The site on this Roadblock/LAMTOR2 domain-containing protein from Bradymonadales posed a mixed chemical problem. Its helices and a neighbouring loop set aliphatic and aromatic side chains among arginines and an aspartate, so an antibody Fv had to cover greasy surface while accommodating charges of both signs.

Target sequence: MSALPVNLERRRKRSTQTITALTLQLEHIFEREHLRNFTLGDSRGLVIAQAGDSAESDILAAYAPLLCRSTEKGHRERILARMPQFVPGIESDAIHVKSFEVDGEPLFLTIVGQPGVYRHVGMYRAVTGVRRILGQIPPA

Starting Fv: VH: QVQLVQSGAEVKKPGASVKVSCKASGYTFTDYYMHWVRQAPGQGLEWMGYIRPHSGNTKYNEKFKGKATMTSDTSASTAYMELSSLRSDDTAVYYCARSWSLANLVLPYWGQGTTVTVSS VL: DIVMTQSPSTLSASVGDRVTITCKASQSVSDYLAWYQQKPGKAPKLLISDASTLQSGVPSRFSGSGSGTEFTLTISSLQPDDFATYFCQQSYSGTITFGQGTKLEIK

Structure prediction before any mutation:
């Protein structure tokens, strides 16, 4: 056994209690906003918590960091144009991703709702709720 | 040093089932898709589908729905692919392969292949 | 499904020759195209990703080009180790499809 498995410790593990609290927060907003999907993911594209179809959440979380990169115009649109190939029936203008940081870790919230429905309040509440849940539960 | 080591060759009778294993090492098994690819004798490569071990979610090529079942055991870092109701045209080499990432389905890592022979 | 069609199916060539293999997609796959080499009894080996990005350890005599629906794999000076079957693969959609393969034979 190596004395310092630093890479293994960088993989975030969250308690069952923390994951449950995050899931309930996402499910509450998911239900009130009539969303198709609501996914919290990390910078590696791994799902932390979600509401809606879990197979869709896997895809959404995988692409969320790429959708938030600010490298150039056209990059985001190119990825969004491919999304129906992975998630049938998804509309590119129904996908919204917000990046934010908690304790130095980038996190990503993805909302998939109805096209043309305004969701900025639901996203704001979700970010606030995630920060509260993660900030109230001390690191292990 | 990603490695995918598959179970050994199988000879089966028509109507039987077979379960091929793929043991992964050198990476975090639950962070990636595991794909299965078929190659019949003298034929090209056919993608059968993938499993996401963390969630158990699968995606199948329509051709193999109802024929193939993909599962995994995360505690053993092992993916499985089971074929049911075997016919002689299921005779093939079956590969497991890992894609580059969850967002990139290019296949840089392959198992050695498992030959399944279906004969009466 | 996006159908990938390779040509030729079989190609005979000598050591030192320049060879070109083509792959056509039934719809645009942008540059999400990979090339594999397979020798008898072995698993496929990734040579090129993203239409033209050479993988680590692959000799520089291999090159890829194209975008959209037409792609080529070129071997600039054929070596004995290059006699194998070559496959293209699209990675544009949520499903994977391979070309039917091109067998590159000596002579």
């Amino acid at each position: 056994m190596s004395a310092l498995p630093v890479n293994l410790e960088r993989r975030r593990k969250r308690s069952t209690q923390t994951i449950t609290a995050l899931t309930l927060q996402l499910e509450h907003i998911f239900e009130r906003e009539h969303l198709r999907n609501f996914t919290l993911g990390d910078s590696r594209g791994l799902v932390i918590a979600q509401a809606g179809d879990s197979a869709e959440s896997d895809i959404l979380a995988a692409y969320a960091p790429l959708l938030c990169r600010s490298t150039e115009k056209g990059h985001r649109e190119r990825i969004l144009a491919r999304m129906p190939q992975f998630v049938p029936g998804i509309e590119s203008d129904a996908i919204h991703v917000k990046s934010f940081e908690v304790d130095g870790e980038p996190l990503f919230l993805t909302i998939v709702g109805q096209p043309g429905v305004y969701r900025h309040v639901g996203m704001y509440r979700a970010v606030t709720g995630v920060r509260r849940i993660l900030g109230q539960i001390p690191p292990a | 040093q990603v490695q995918l080591v598959q179970s050994g060759a199988e000879v089966k009778k028509p109507g039987a089932s077979v379960k091929v294993s793929c043991k992964a090492s050198g990476y975090t098994f639950t962070d990636y898709y595991m794909h299965w690819v078929r190659q019949a004798p003298g034929q090209g490569l056919e993608w059968m589908g993938y499993i996401r071990p963390h969630s158990g979610n699968t995606k199948y090529n329509e051709k193999f729905k109802g024929k193939a079942t993909m599962t995994s055991d995360t505690s053993a870092s092992t993916a499985y692919m089971e074929l049911s109701s075997l016919r002689s045209d299921d005779t093939a080499v079956y590969y497991c392969a890992r894609s580059w990432s969850l967002a990139n389905l290019v296949l840089p890592y392959w198992g050695q292949g498992t030959t399944v022979t279906v004969s009466s | 499904d996006i159908v990938m069609t390779q040509s030729p199916s079989t190609l005979s060539a000598s050591v030192g020759d320049r060879v070109t293999i083509t792959c056509k997609a039934s719809q645009s796959v942008s540059d999400y195209l990979a090339w594999y080499q397979q020798k008898p009894g072995k698993a496929p080996k990734l040579l090129i990703s993203d239409a033209s990005t050479l993988q680590s350890g692959v000799p520089s005599r291999f090159s890829g080009s194209g975008s959209g629906t037409e792609f080529t794999l070129t071997i600039s000076s054929l070596q004995p180790d290059d006699f194998a079957t070559y496959f293209c693969q699209q990675s544009y959609s949520g499903t994977i499809t391979f070309g039917q393969g091109t067998k590159l034979e000596i002579k």

Nothing here was measured: the structures and the effects on binding came from a structure prediction model and are, one presumes, reasonable guesses. Numbering runs sequentially along each chain, and antibody residues are marked heavy or light.

At the start, heavy R52, S55 and N57 converged on target D58, while CDR-H3 lay against target A62 and Y63. Light Y32 and the backbone of light S91 and Y92 hydrogen-bonded to target R82.

## Design 1: light Y32→R

Light Y32→R was predicted to destabilize the complex severely, and the starting design remained the parent. The tyrosine had rested against target R82 and hydrogen-bonded to both it and R78. The variant could not be placed reliably, but an arginine there would presumably have been repelled by those two.

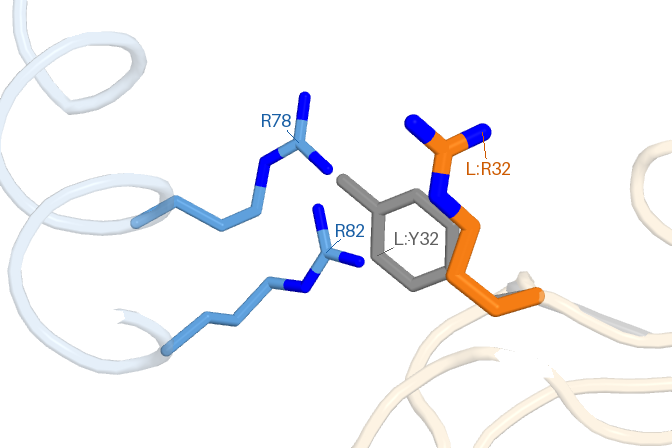
Light Y32→R overlaid on the parent's pose near target R78 and R82, with the old side chain gray, the new one orange and target residues blue. Each close-up shows one of several predicted models, with close polar atoms joined by dashes; the text follows the consensus of the predictions, so the two can differ.

## Design 2: heavy R52→N and N57→L

With heavy R52→N and N57→L, predicted affinity was far lower, and both were dropped. Heavy R52 had formed a salt bridge with target D58, and heavy N57 had hydrogen-bonded to target S54 and D58. No dependable pose emerged. A leucine side chain cannot make those hydrogen bonds, a plausible cost, although neither change was tested alone.

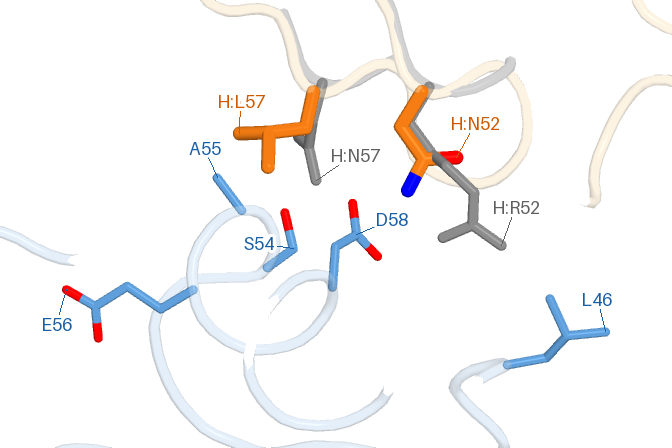
Heavy R52→N and N57→L overlaid on the parent's pose, with target L46, S54, A55, E56 and D58.

## Design 3: heavy W100→E and light G94→A

The pairing of heavy W100→E with light G94→A was predicted to be beneficial, and this design became the parent. Light G94 had only grazed target Q85 and F86, whereas alanine, with its added methyl, packed against both. Neither residue at heavy 100 held a lasting contact. As the pose shifted, heavy L102 moved from target A62 to I59, the heavy A103 backbone bonded to target R82, and heavy S55 released target D58. The credit could not be divided between the changes.

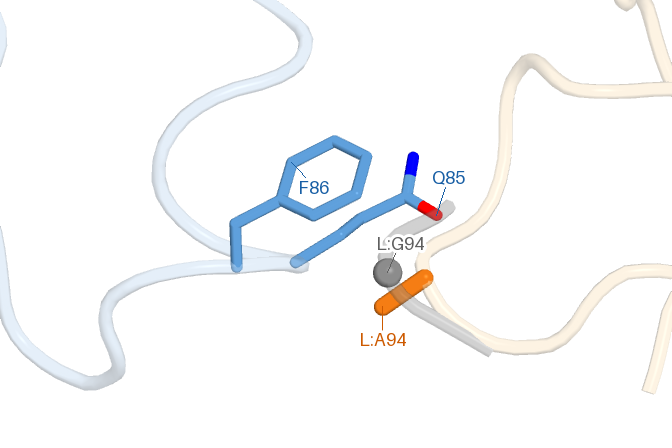
Light G94→A with target Q85 and F86.

## Design 4: heavy D31→Y

Heavy D31→Y lowered predicted affinity and was not kept. The aspartate had lain against target L46 and formed a salt bridge with R44. Tyrosine touched both, and a shift brought heavy L105 onto target F86. Apparently this packing did not pay for losing an ion pair with no other in its place.

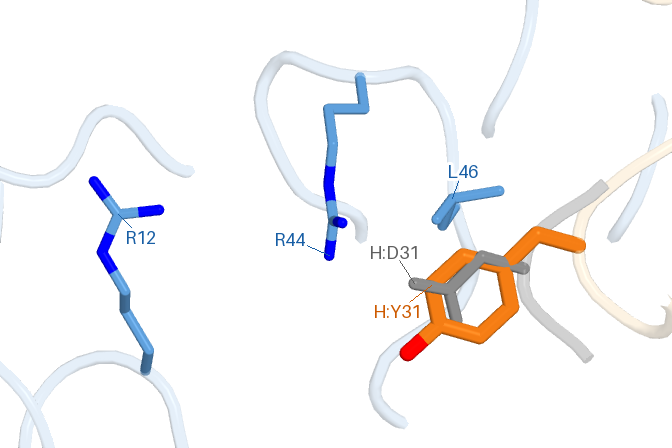
Heavy D31→Y with target R12, R44 and L46.

## Design 5: light S91→N

Light S91→N was predicted to be neutral, so serine stayed. Despite a shift in pose, both residues bonded to target R82 through the backbone, which probably explains why exchanging small polar side chains mattered little.

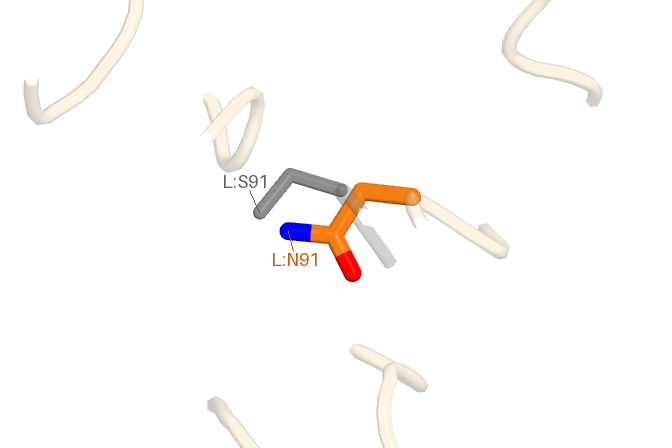
Light S91→N, with no target residue near enough to draw.

## Design 6: heavy Y50→W

Predicted affinity hardly moved with heavy Y50→W, and the parent stood. Tyrosine had merely brushed target I59, and the larger tryptophan found no consistent partner, suggesting a peripheral position.

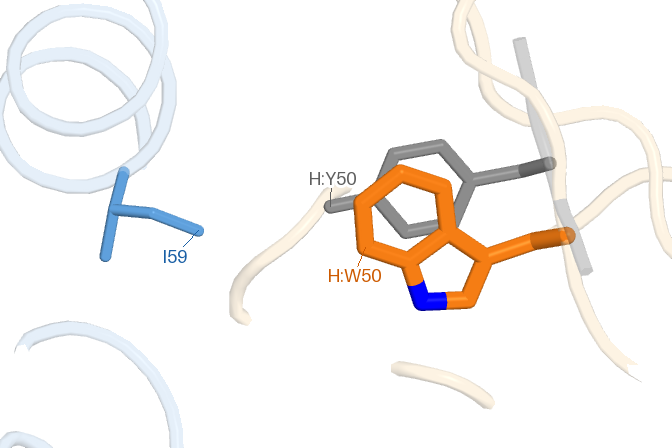
Heavy Y50→W with target I59.

## Design 7: light S91→E and Y92→D

Together, light S91→E and Y92→D were predicted to be strongly deleterious and were discarded. Both original residues had bonded to target R82 through the backbone, and the tyrosine had also packed against it. Acids might seem natural partners for arginine, yet no trustworthy pose resulted. Losing the ring or desolvating two adjacent carboxylates could have been responsible.

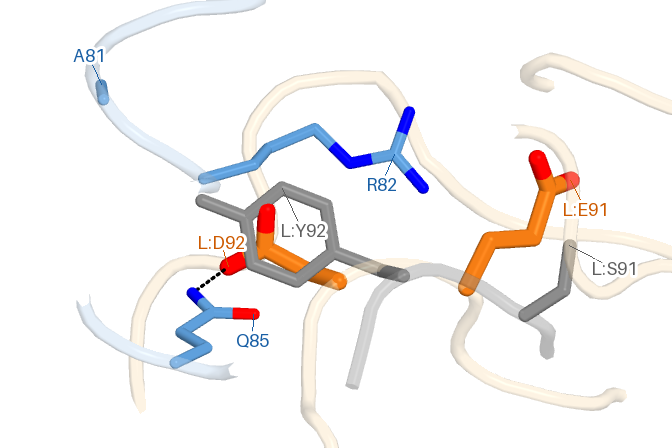
Light S91→E and Y92→D with target A81, R82 and Q85.

## Design 8: heavy D31→K

Heavy D31→K was predicted to stabilize the complex and was carried forward. Lysine kept the contact with target L46 and exchanged the salt bridge to R44 for one to D58, while the shifted pose put heavy L105 on target F86. Tyrosine had produced that F86 contact too, so the new ion pair seemed the likelier source of the gain.

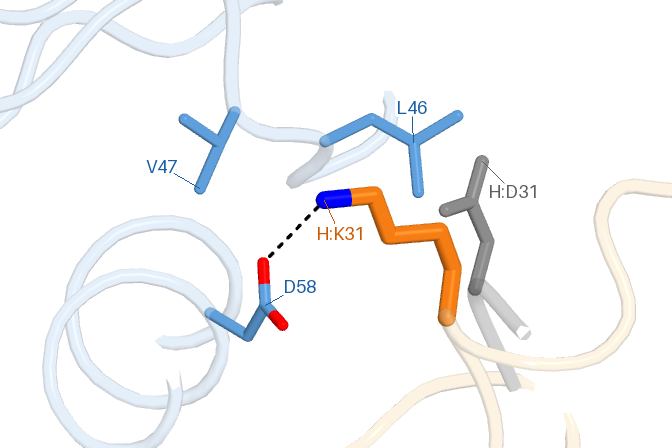
Heavy D31→K with target L46, V47 and D58, the old binder overlaid on the new pose.

## Design 9: heavy R52→L

Heavy R52→L left predicted affinity about the same, and arginine was retained. Leucine still lay against target D58 but could not form the salt bridge. In the adjusted pose, heavy H54 engaged target L46 and V47 and heavy S55 regained target D58, while some CDR-H3 and CDR-L3 contacts lapsed. Gains and losses seemingly cancelled.

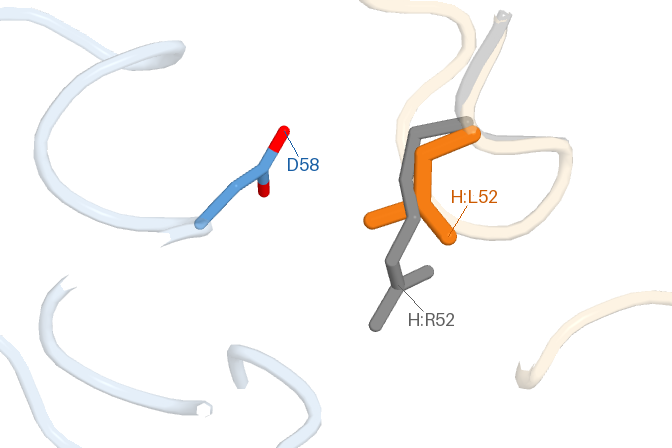
Heavy R52→L with target D58, the old binder overlaid on the new pose.

## Design 10: light Y32→I

Light Y32→I was predicted to be deleterious, leaving the parent in place. Isoleucine touched target R82 as tyrosine had, but light Y92 came away from that arginine and heavy L105 from target F86. A branched side chain may support this patch less well than a flat ring.

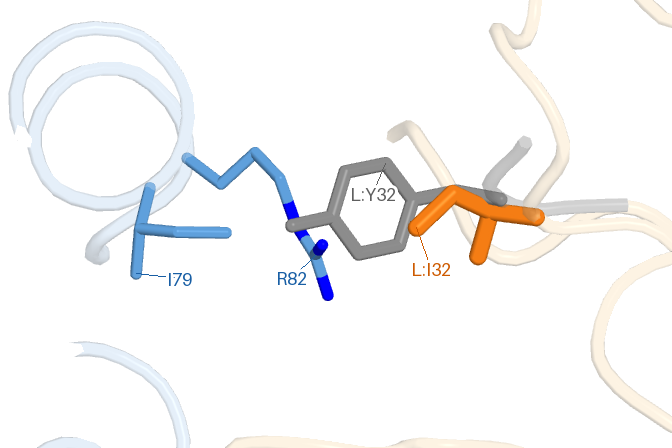
Light Y32→I with target I79 and R82.

## Design 11: light Y32→R and Y92→N

Combining light Y32→R with Y92→N gave much lower predicted affinity, and neither was kept. Both tyrosines had packed against target R82. The new arginine still did, but brought like charges together, while the asparagine instead made a backbone hydrogen bond to target Q85. Repulsion would fit design 1, though losing the second ring may have contributed.

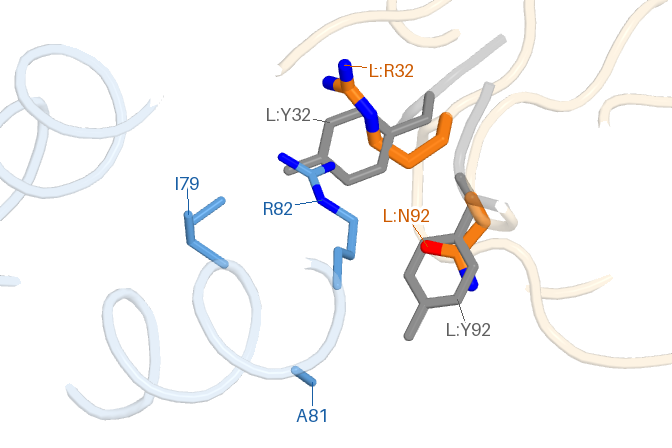
Light Y32→R and Y92→N with target I79, A81 and R82.

## Design 12: heavy Y33→V

Predicted affinity was higher with heavy Y33→V, which gave the next parent. Tyrosine had only skimmed target I59 and F86, and valine made no persistent contact, so the benefit was probably indirect. The Fv resettled with heavy H54 against target L46 and bonded to the V47 backbone, and with heavy S55 bonded to target D58. It gave up the heavy R52 salt bridge and a backbone bond from light A94 to target Q85.

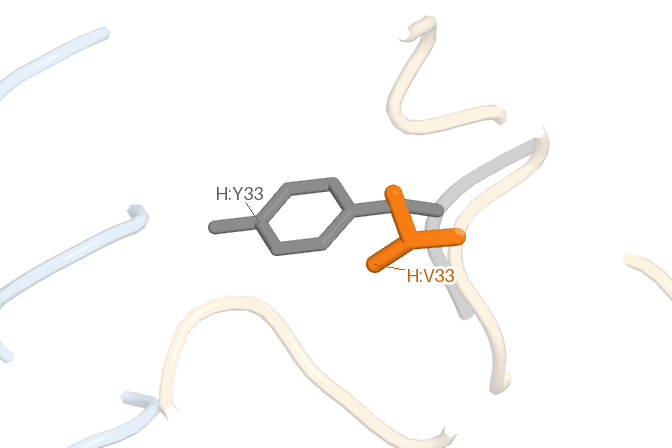
Heavy Y33→V, the old binder overlaid on the new pose, with no target residue near enough to draw.

## Design 13: heavy H54→I

Heavy H54→I was predicted to destabilize the complex greatly, so histidine stayed. Isoleucine kept neither the packing on target L46 nor the bond to the V47 backbone, although heavy K31 picked up target L46. Its shape probably could not follow this loop as a ring could.

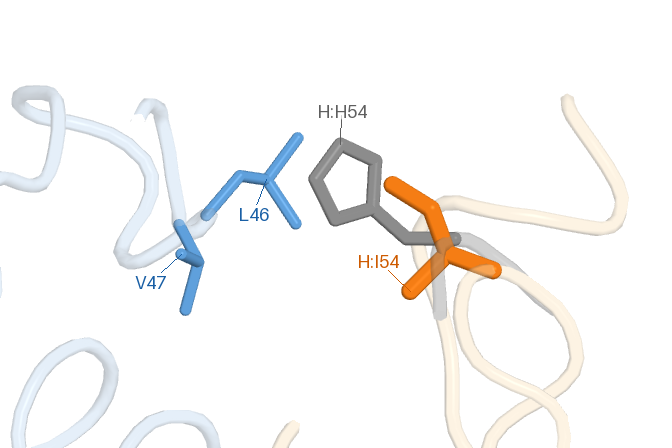
Heavy H54→I with target L46 and V47.

## Design 14: heavy R52→F

Heavy R52→F was predicted to be beneficial and entered the parent. Without its salt bridge, the arginine had been in only glancing contact with target G45, L46 and D58. Phenylalanine packed against the latter two, and heavy K31 moved its packing from target R44 to L46. Replacing an underused charge with a nonpolar ring likely suited this spot.

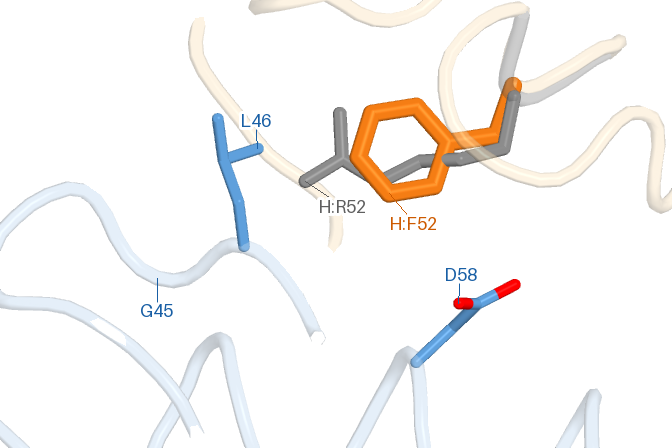
Heavy R52→F with target G45, L46 and D58.

## Design 15: heavy H54→F and light Y32→W

Heavy H54→F with light Y32→W was predicted to be neutral, and neither was adopted. Phenylalanine lost histidine's hydrogen bond but covered target L46 and V47. Tryptophan extended tyrosine's contact from target R82 to R78 and I79, and light D31 gained a salt bridge to target R78. Both positions seemed to tolerate another ring, though opposing effects could have cancelled.

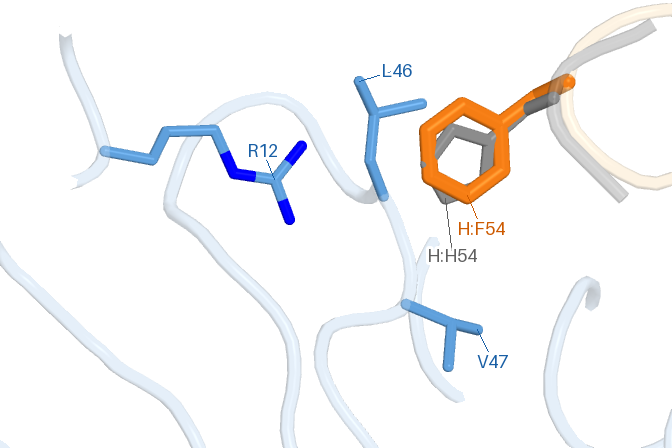
Heavy H54→F with target R12, L46 and V47.

## What the predictions favored

Design 14 was the best overall, with far higher predicted affinity than the start. It carried heavy D31→K, Y33→V, R52→F and W100→E, plus light G94→A, and its interface was modelled with confidence.

Final Fv: VH: QVQLVQSGAEVKKPGASVKVSCKASGYTFTKYVMHWVRQAPGQGLEWMGYIFPHSGNTKYNEKFKGKATMTSDTSASTAYMELSSLRSDDTAVYYCARSESLANLVLPYWGQGTTVTVSS VL: DIVMTQSPSTLSASVGDRVTITCKASQSVSDYLAWYQQKPGKAPKLLISDASTLQSGVPSRFSGSGSGTEFTLTISSLQPDDFATYFCQQSYSATITFGQGTKLEIK

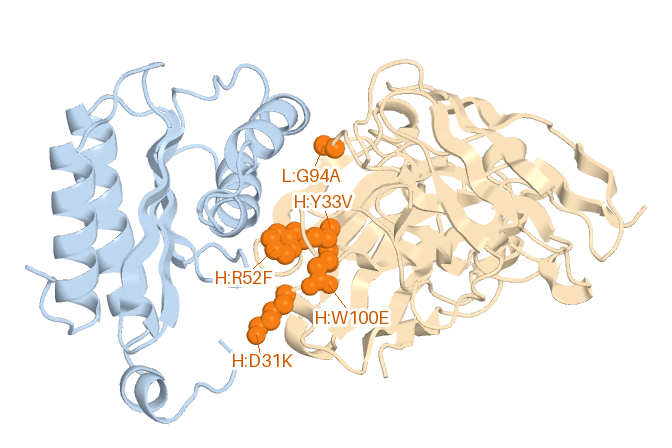
The final complex, with the target pale blue, the binder pale orange and side chains that differ from the start as orange spheres.

Around target R82, the predictions favored aromatic rings at light 32 and 92, backed by CDR-L3 backbone hydrogen bonds. Target L46 was best met by rings at heavy 52 and 54, and target D58 was served by neutral donors at heavy 55 and 57. Aliphatic residues at heavy 102, 103 and 105 and light 94 covered target I59, A62, Y63 and F86.

Valine was preferred to tyrosine at heavy 33, and lysine did best at heavy 31, although it ended near target R44 without its salt bridge, so the final contacts did not explain that preference. The predictions argued against arginine at light 32, isoleucine at light 32 or heavy 54, paired acids at light 91 and 92, and the combined heavy R52→N and N57→L change. For all its charges, this site appeared to want well-fitted rings and hydrogen bonds more than salt bridges.